A binder for this site on the tail fiber assembly protein of Lelliottia sp. V104_15 had to cover aromatic and aliphatic side chains while accommodating the charged and polar groups around them. All structures and binding effects described here were computed rather than measured, and could be mistaken.

Target sequence: MGKIFYSASKRGFFLEEDKAIYEDASGWPMDALEISQQMYEDLLSGQSNGQQIIPDATGYPVLVTPEVDPKVVTAQNTDQFNRLLIATSAAAFPLQSAVTLGIATSEDQSALAALQQYAIDLANTDLSQNPAAFPAAPAGVKLPI

Starting minibinder, 92 residues: MKKYKLEIIIRLKDGTKKLKEVELEDLEDLSPEELNDVIKEKVEEAVKEVAGKKEIKLKPELGELNGNGKHNTLEFEADDGISVHANLFELQ

In silico complex, binder last:
Amino acid sequence: MGKIFYSASKRGFFLEEDKAIYEDASGWPMDALEISQQMYEDLLSGQSNGQQIIPDATGYPVLVTPEVDPKVVTAQNTDQFNRLLIATSAAAFPLQSAVTLGIATSEDQSALAALQQYAIDLANTDLSQNPAAFPAAPAGVKLPI
Amino acid sequence: MKKYKLEIIIRLKDGTKKLKEVELEDLEDLSPEELNDVIKEKVEEAVKEVAGKKEIKLKPELGELNGNGKHNTLEFEADDGISVHANLFELQ
Repeated sequence: MGKIFYSASKRGFFLEEDKAIYEDASGWPMDALEISQQMYEDLLSGQSNGQQIIPDATGYPVLVTPEVDPKVVTAQNTDQFNRLLIATSAAAFPLQSAVTLGIATSEDQSALAALQQYAIDLANTDLSQNPAAFPAAPAGVKLPI
Repeated sequence: MKKYKLEIIIRLKDGTKKLKEVELEDLEDLSPEELNDVIKEKVEEAVKEVAGKKEIKLKPELGELNGNGKHNTLEFEADDGISVHANLFELQ
């Protein structure tokens, strides 16, 4: 593998073998600094393991572990829990109505039971974990995009 | 609002090398999982076009977005000895 460069302005790695192609497009970054093959591999491995790559004061890439405020984690998980619970309730309401009116099929009753169990499992999820281990949603639970 | 560019270098087994560029918008509100899905989809589309294939599998051990996903380098390996090097960055 040829020389490897890091651009602090683009926060990305650029391979010397690709320089001509970049020059024909967005250009080769003017702040590119050469790094070793070993450093490149270590940085990408750290990124895959949950670390972030950021430039240091001289423009060289370093790994950092993102600092995560526990209150932010819990707030984000609570928002997700509420969205899942609302979607679960929306899916369950027509099925519950069919049961109440005496017109539910056996398939309706089974689908309702799955949604009810899911709601219970949601309520037992530890929202302080990052990420929270939310149970897999049954059919009919659809989050808005 | 904010615009991004995804620069995708695709290397085929025969040594053919192509750059594909994709402009993206409004990535700030995506979860890391949503962003990863968008980026993987765009990379897959670019690889299929360059390789002339209808189906491509990306190998996740070479590149997955992590953290906030706004400025990242990703490496993918695909079927048939295809490799991908992508940079995602914000346009000023």

The binder laid its β-sheet against a short target strand and the neighboring helices. Each design made swaps in the incumbent, the best binder so far, and these were carried forward only if the prediction improved.

## Design 1: positions 5 and 9

Swapping lysine 5 to arginine and isoleucine 9 to proline gave a weaker predicted binder than the start. Pro9 still lay against target Asp18, Ile21 and Tyr22, but proline lacks a backbone NH and may have disturbed its strand. Arg5 approached the like charge of target Lys10.

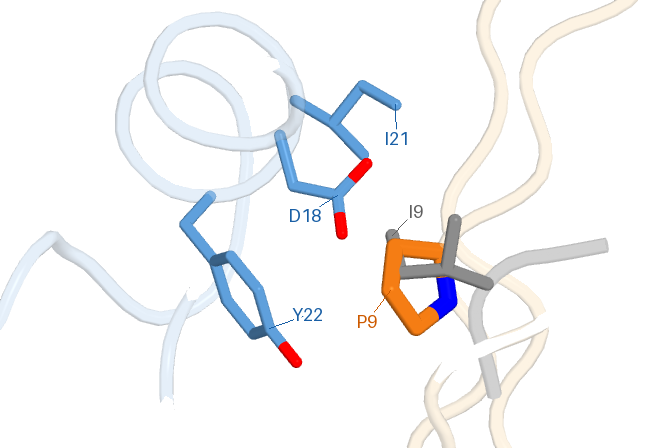
Isoleucine 9 (gray) to proline (orange), beside target Asp18, Ile21 and Tyr22 (blue). Dashes in these pictures mark polar contacts in a single prediction; the text goes by what most predictions agree on, which may be fewer bonds.

## Design 2: positions 7 and 64

For glutamate 7 to lysine with glutamate 64 to glutamine, the computed verdict was a loss. No reliable pose emerged. Glu7 had hydrogen-bonded to target Ser26, and reversing its charge near target Lys10 may have introduced repulsion.

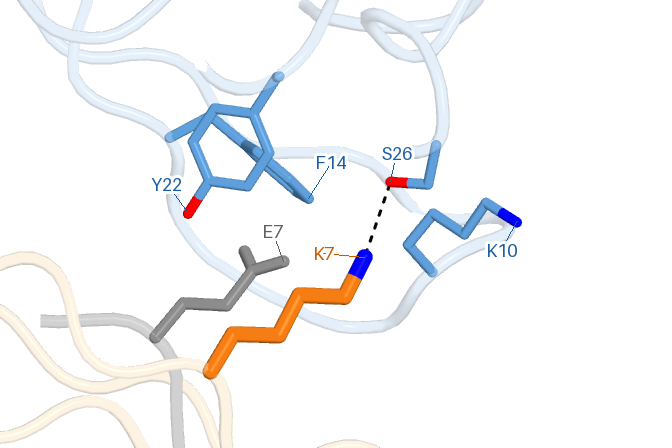
Glutamate 7 to lysine, with target Lys10, Tyr22 and Ser26.

## Design 3: positions 7, 9, 66 and 67

Glutamate 7 to leucine, isoleucine 9 to arginine, asparagine 66 to glutamate and glycine 67 to threonine meant poorer predicted binding. Arg9 gained a salt bridge to target Asp18, but binder Arg11 lost its own. Hydrogen bonds from positions 7 and 66 to target Ser26 and Gln47 also disappeared.

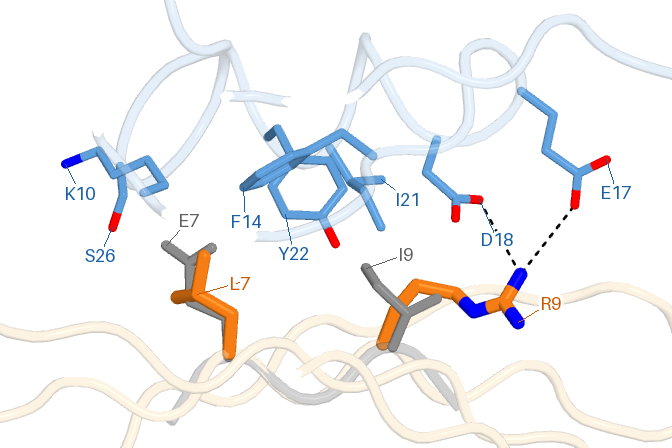
Isoleucine 9 to arginine and glutamate 7 to leucine, with target Asp18, Tyr22 and Ser26.

## Design 4: position 17

Calculations indicated that lysine 17 to tyrosine disfavored complex formation. From the second strand, Lys17 had paired with target Asp18 and hydrogen-bonded to the backbone of target Glu17. Tyrosine kept only the contact with target Ile21, suggesting that this acidic patch preferred a flexible, positively charged donor.

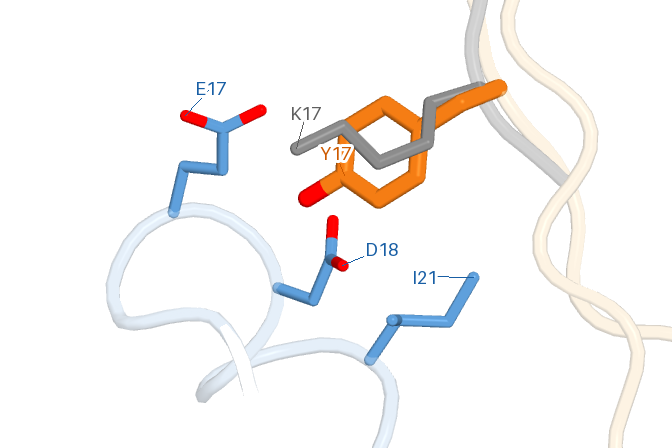
Lysine 17 to tyrosine, with target Glu17, Asp18 and Ile21.

## Design 5: positions 21, 66, 68 and 75

The design combining glutamate 21 to leucine, asparagine 66 to glutamine, asparagine 68 to tyrosine and glutamate 75 to tyrosine was modelled as weaker than the incumbent. Gln66 preserved the hydrogen bond to target Gln47, but neither tyrosine found a lasting partner, and position 75 relinquished target Tyr40 and Leu44.

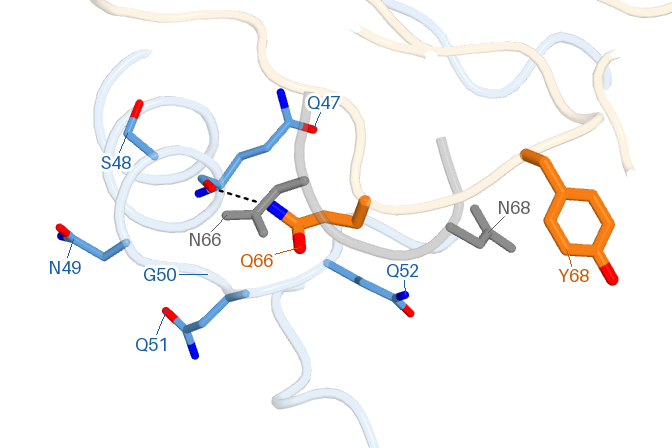
Asparagine 66 to glutamine and asparagine 68 to tyrosine, with target Gln47 through Gln52.

## Design 6: positions 68 and 89

For asparagine 68 to phenylalanine with phenylalanine 89 to methionine, the predicted verdict was neutral, and the incumbent stayed. Met89 rested against target Lys10 as the ring had, so aromaticity seemed dispensable there. Phe68, in a loop, made no persistent contact.

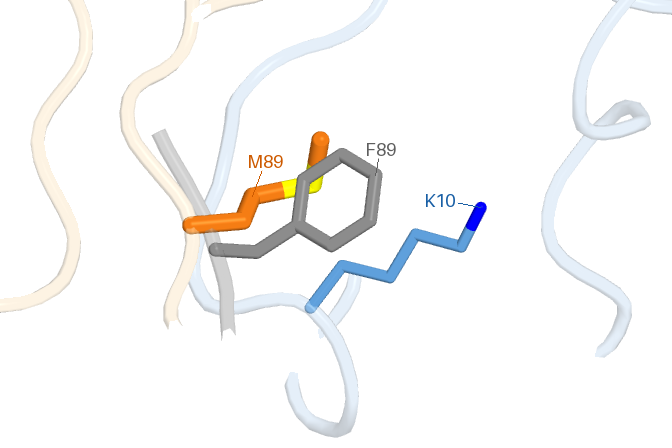
Phenylalanine 89 to methionine, with target Lys10.

## Design 7: positions 17, 19, 75 and 85

Lysine 17 to glutamine, leucine 19 to phenylalanine, glutamate 75 to glutamine and histidine 85 to phenylalanine yielded poorer computed binding. Phe19 additionally reached target Tyr22 and Ala25. Polar losses perhaps outweighed this: Gln17 offered target Asp18 only a neutral hydrogen bond, and the Phe85 ring could not reproduce histidine's hydrogen bonds.

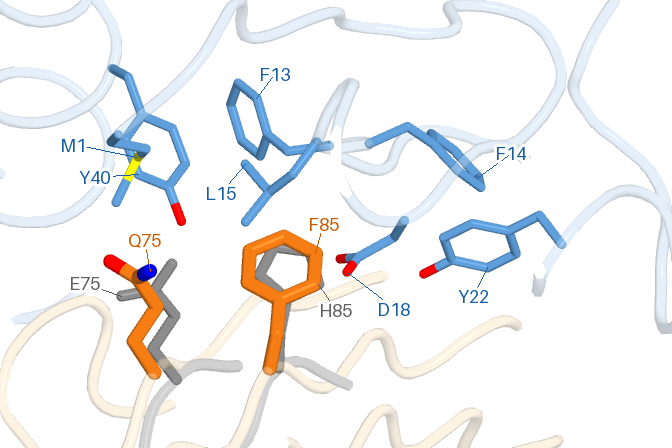
Histidine 85 to phenylalanine and glutamate 75 to glutamine, with target Phe13, Leu15 and Tyr40.

## Design 8: position 75

Glutamate 75 to valine was calculated to be neutral toward complex formation and was not kept. On the fourth strand, valine still touched target Leu44 but gave up the hydrogen bond to target Tyr40, suggesting that glutamate's bond brought little net benefit.

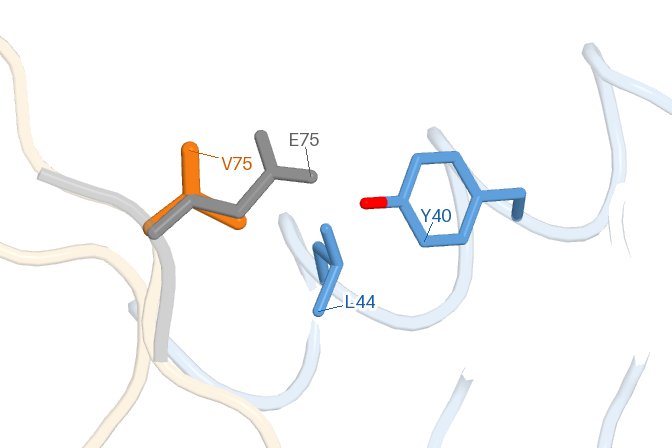
Glutamate 75 to valine, with target Tyr40 and Leu44.

## Design 9: positions 68 and 85

Swapping asparagine 68 to alanine and histidine 85 to methionine produced a weaker predicted binder. Met85, on the fifth strand, nestled against target Phe13, Leu15 and Tyr40 but lacked histidine's hydrogen bonds to the Phe13 backbone and Tyr40. Since binder Asn68 had only grazed the target, those bonds were the likelier cause.

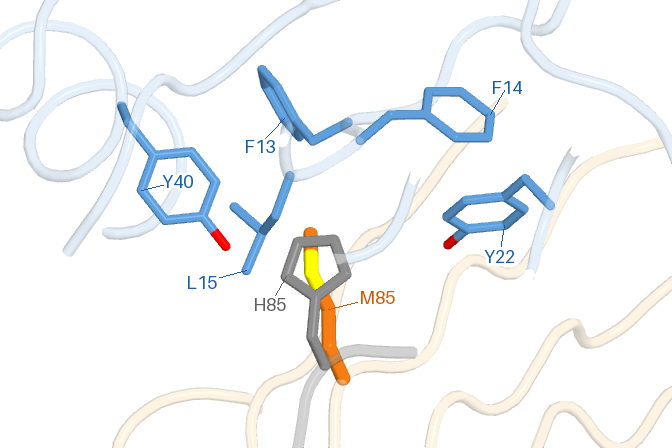
Histidine 85 to methionine, with target Phe13, Leu15 and Tyr40.

## Design 10: positions 29 and 62

For aspartate 29 to leucine with leucine 62 to histidine, the computed verdict was a gain, making this the incumbent. Neither loop position had consistently engaged the target, but His62 now leaned on target Leu44. The wider interface plausibly helped, although neither swap was tested alone.

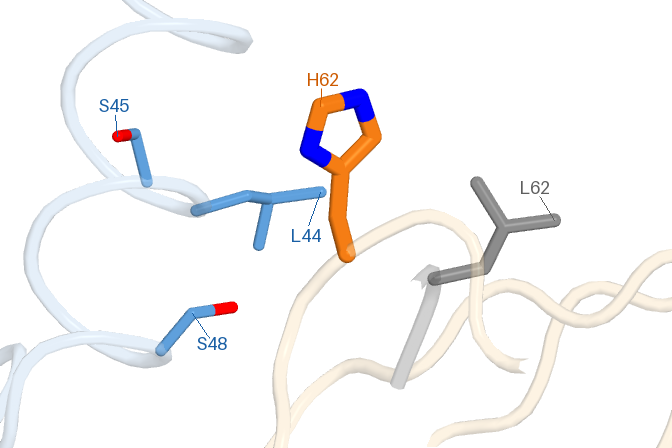
Leucine 62 to histidine, with target Leu44, Ser45 and Ser48.

## Design 11: positions 11, 19, 70 and 87

Arginine 11 to valine, leucine 19 to isoleucine, lysine 70 to glutamine and asparagine 87 to tyrosine brought far poorer predicted binding. The binder could not be placed reliably. Possible causes included removing binder Arg11, which had paired with target Glu17 and Asp18, and enlarging Asn87, which had hydrogen-bonded to the target's Phe13 backbone.

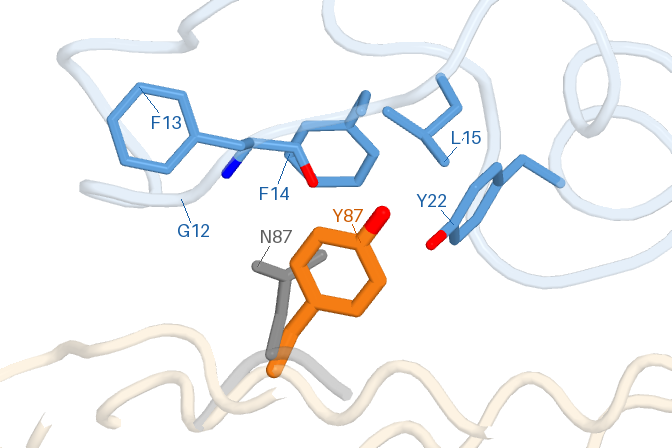
Asparagine 87 to tyrosine, overlaid on the incumbent's pose, with target Gly12, Phe13 and Phe14.

## Design 12: positions 19, 21, 70 and 73

In the calculations, leucine 19, glutamate 21 and lysine 70 to methionine, together with threonine 73 to serine, disfavored complex formation. Ser73 preserved threonine's contacts and Met19 reached further, but Met70 let go of target Gln52. The contacts did not clearly explain the loss.

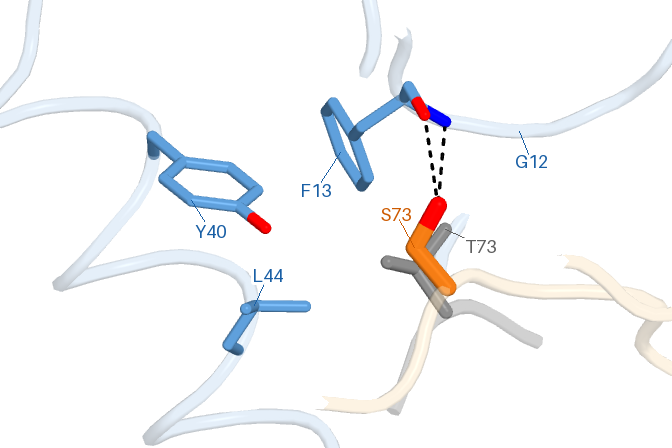
Threonine 73 to serine, with target Phe13, Tyr40 and Leu44.

## Design 13: positions 11, 21, 70 and 85

The design with arginine 11 to isoleucine, glutamate 21 to serine, lysine 70 to asparagine and histidine 85 to valine was modelled as much weaker. Ile11 and Val85 both disengaged, forfeiting salt bridges and hydrogen bonds, respectively. A new hydrogen bond from Asn70 to target Arg11 apparently could not compensate.

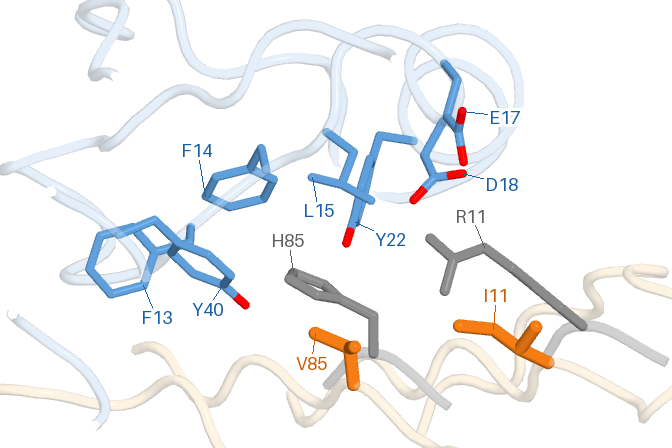
Histidine 85 to valine and arginine 11 to isoleucine, with target Phe13, Glu17, Asp18 and Tyr40.

## Design 14: positions 9, 64, 66 and 72

For isoleucine 9 to valine, glutamate 64 to methionine, asparagine 66 to lysine and asparagine 72 to alanine, the predicted verdict was a gain, and all were kept. The Met64 backbone hydrogen-bonded to target Ser48, while Lys66 and Leu65 settled against target Gln47 through Asn49. A closer fit of loop to helix may have helped, though no swap was isolated.

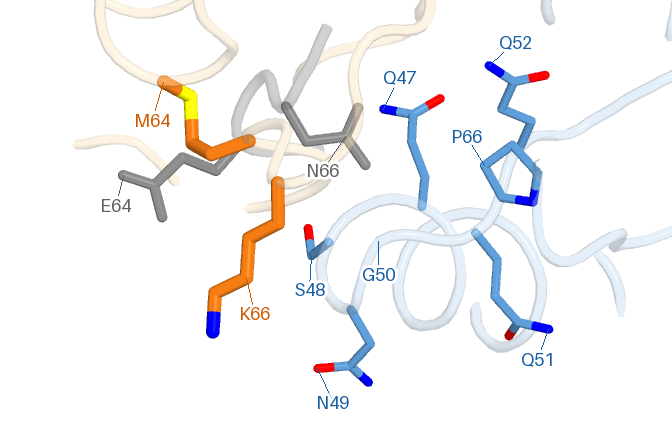
Asparagine 66 to lysine and glutamate 64 to methionine, with target Gln47, Ser48 and Asn49.

## Design 15: position 75

Glutamate 75 to aspartate improved computed binding and joined the incumbent. Aspartate kept the hydrogen bond to target Tyr40 while no longer packing against it. No new contact explained the gain; perhaps the shorter side chain sacrificed less flexibility on binding.

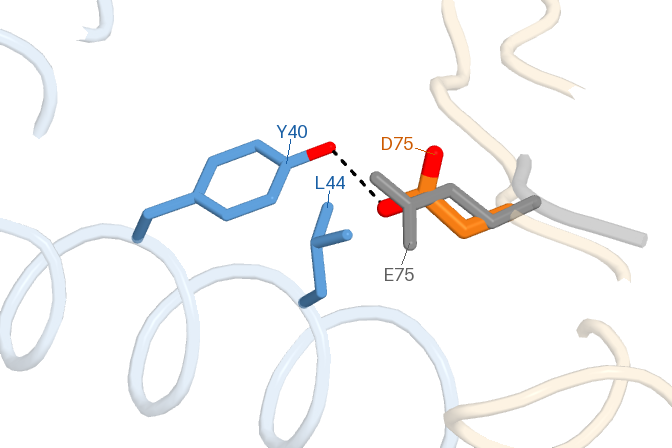
Glutamate 75 to aspartate, with target Tyr40 and Leu44.

## Design 16: positions 11, 19, 63 and 75

Calculations indicated that arginine 11 to tyrosine, leucine 19 to phenylalanine, glycine 63 to histidine and aspartate 75 to tyrosine strongly disfavored complex formation. Tyr11 hydrogen-bonded to target Asp18 but could not form salt bridges, and Tyr75 lost target Tyr40. Binder His62 and His85 also shed contacts, suggesting a wider disturbance.

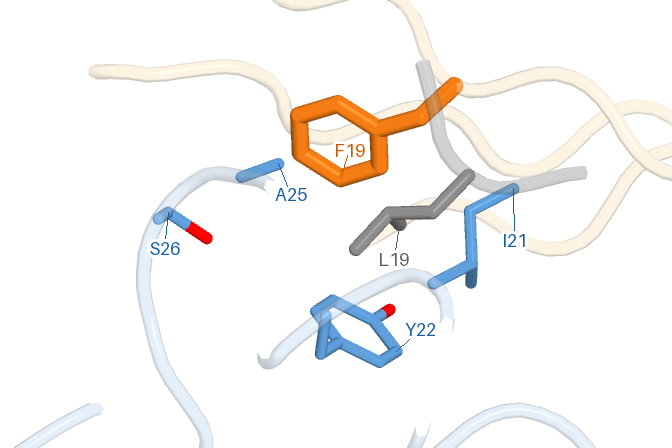
Leucine 19 to phenylalanine, with target Ile21, Tyr22 and Ala25.

## Design 17: positions 62, 85, 87 and 89

Swapping histidine 62 to leucine, histidine 85 to aspartate, asparagine 87 to valine and phenylalanine 89 to glutamine gave a far weaker predicted binder. Its pose was uncertain. In the incumbent's geometry, Asp85 would have put charge beside nonpolar target Phe13 and Leu15, and Val87 would have lacked asparagine's hydrogen-bonding amide.

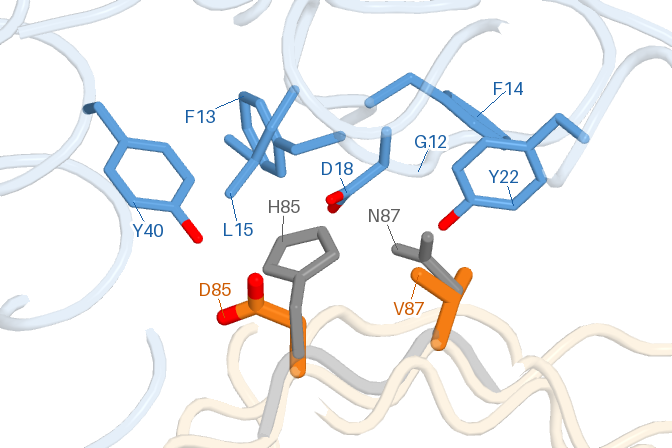
Histidine 85 to aspartate and asparagine 87 to valine, overlaid on the incumbent's pose, with target Phe13, Leu15 and Tyr40.

## Design 18: positions 71 and 74

For histidine 71 to proline with leucine 74 to methionine, the computed verdict was a loss. Pro71 still touched target Arg11 but may have strained the fourth strand. Elsewhere, binder Glu7 lost its salt bridge to target Lys10.

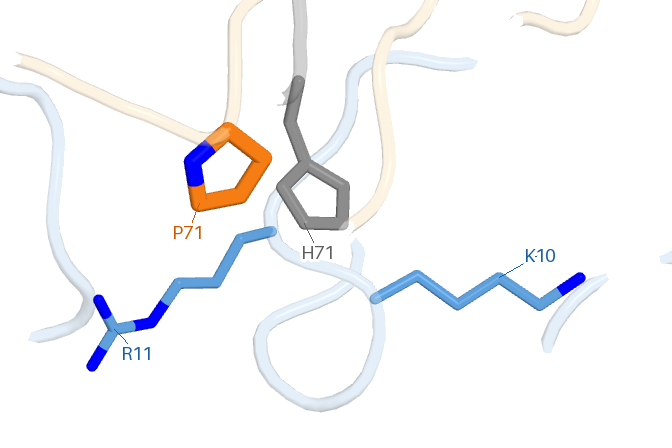
Histidine 71 to proline, with target Lys10 and Arg11.

## What the predictions favored

Design 15 was the overall best, with far better predicted binding than the start.

Final sequence: MKKYKLEIVIRLKDGTKKLKEVELEDLELLSPEELNDVIKEKVEEAVKEVAGKKEIKLKPEHGMLKGNGKHATLDFEADDGISVHANLFELQ

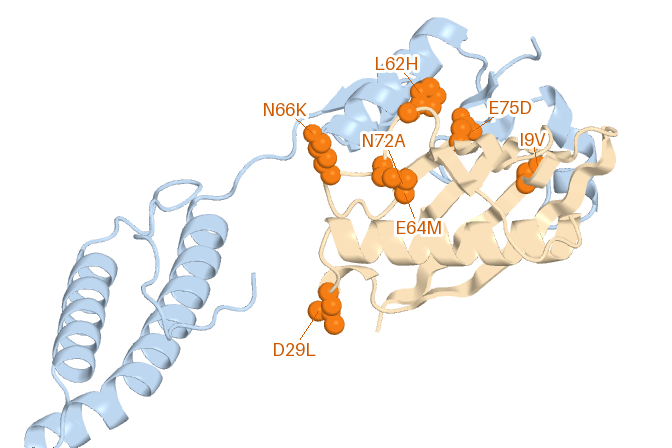
The final complex, with the target pale blue, the binder pale orange and side chains differing from the start as orange spheres.

The predictions favored positive charges, binder Arg11 and Lys17, opposite target Glu17 and Asp18, and acidic Glu7 near target Lys10. Aliphatic Val9 and Leu19 covered the surface around target Tyr22. The target's Phe13 backbone appeared to need hydrogen-bonding partners, supplied by binder His85 and Asn87, while target Tyr40 was best served by the short carboxylate of Asp75. The binder loop from His62 to Lys66 extended the interface along the target helix bearing Leu44 and Ser48.

The predictions argued against tyrosine at binder position 17. On the less direct evidence of combined swaps, they also discouraged proline in the strands, uncharged residues at 11, tyrosine at 75 and replacing His85.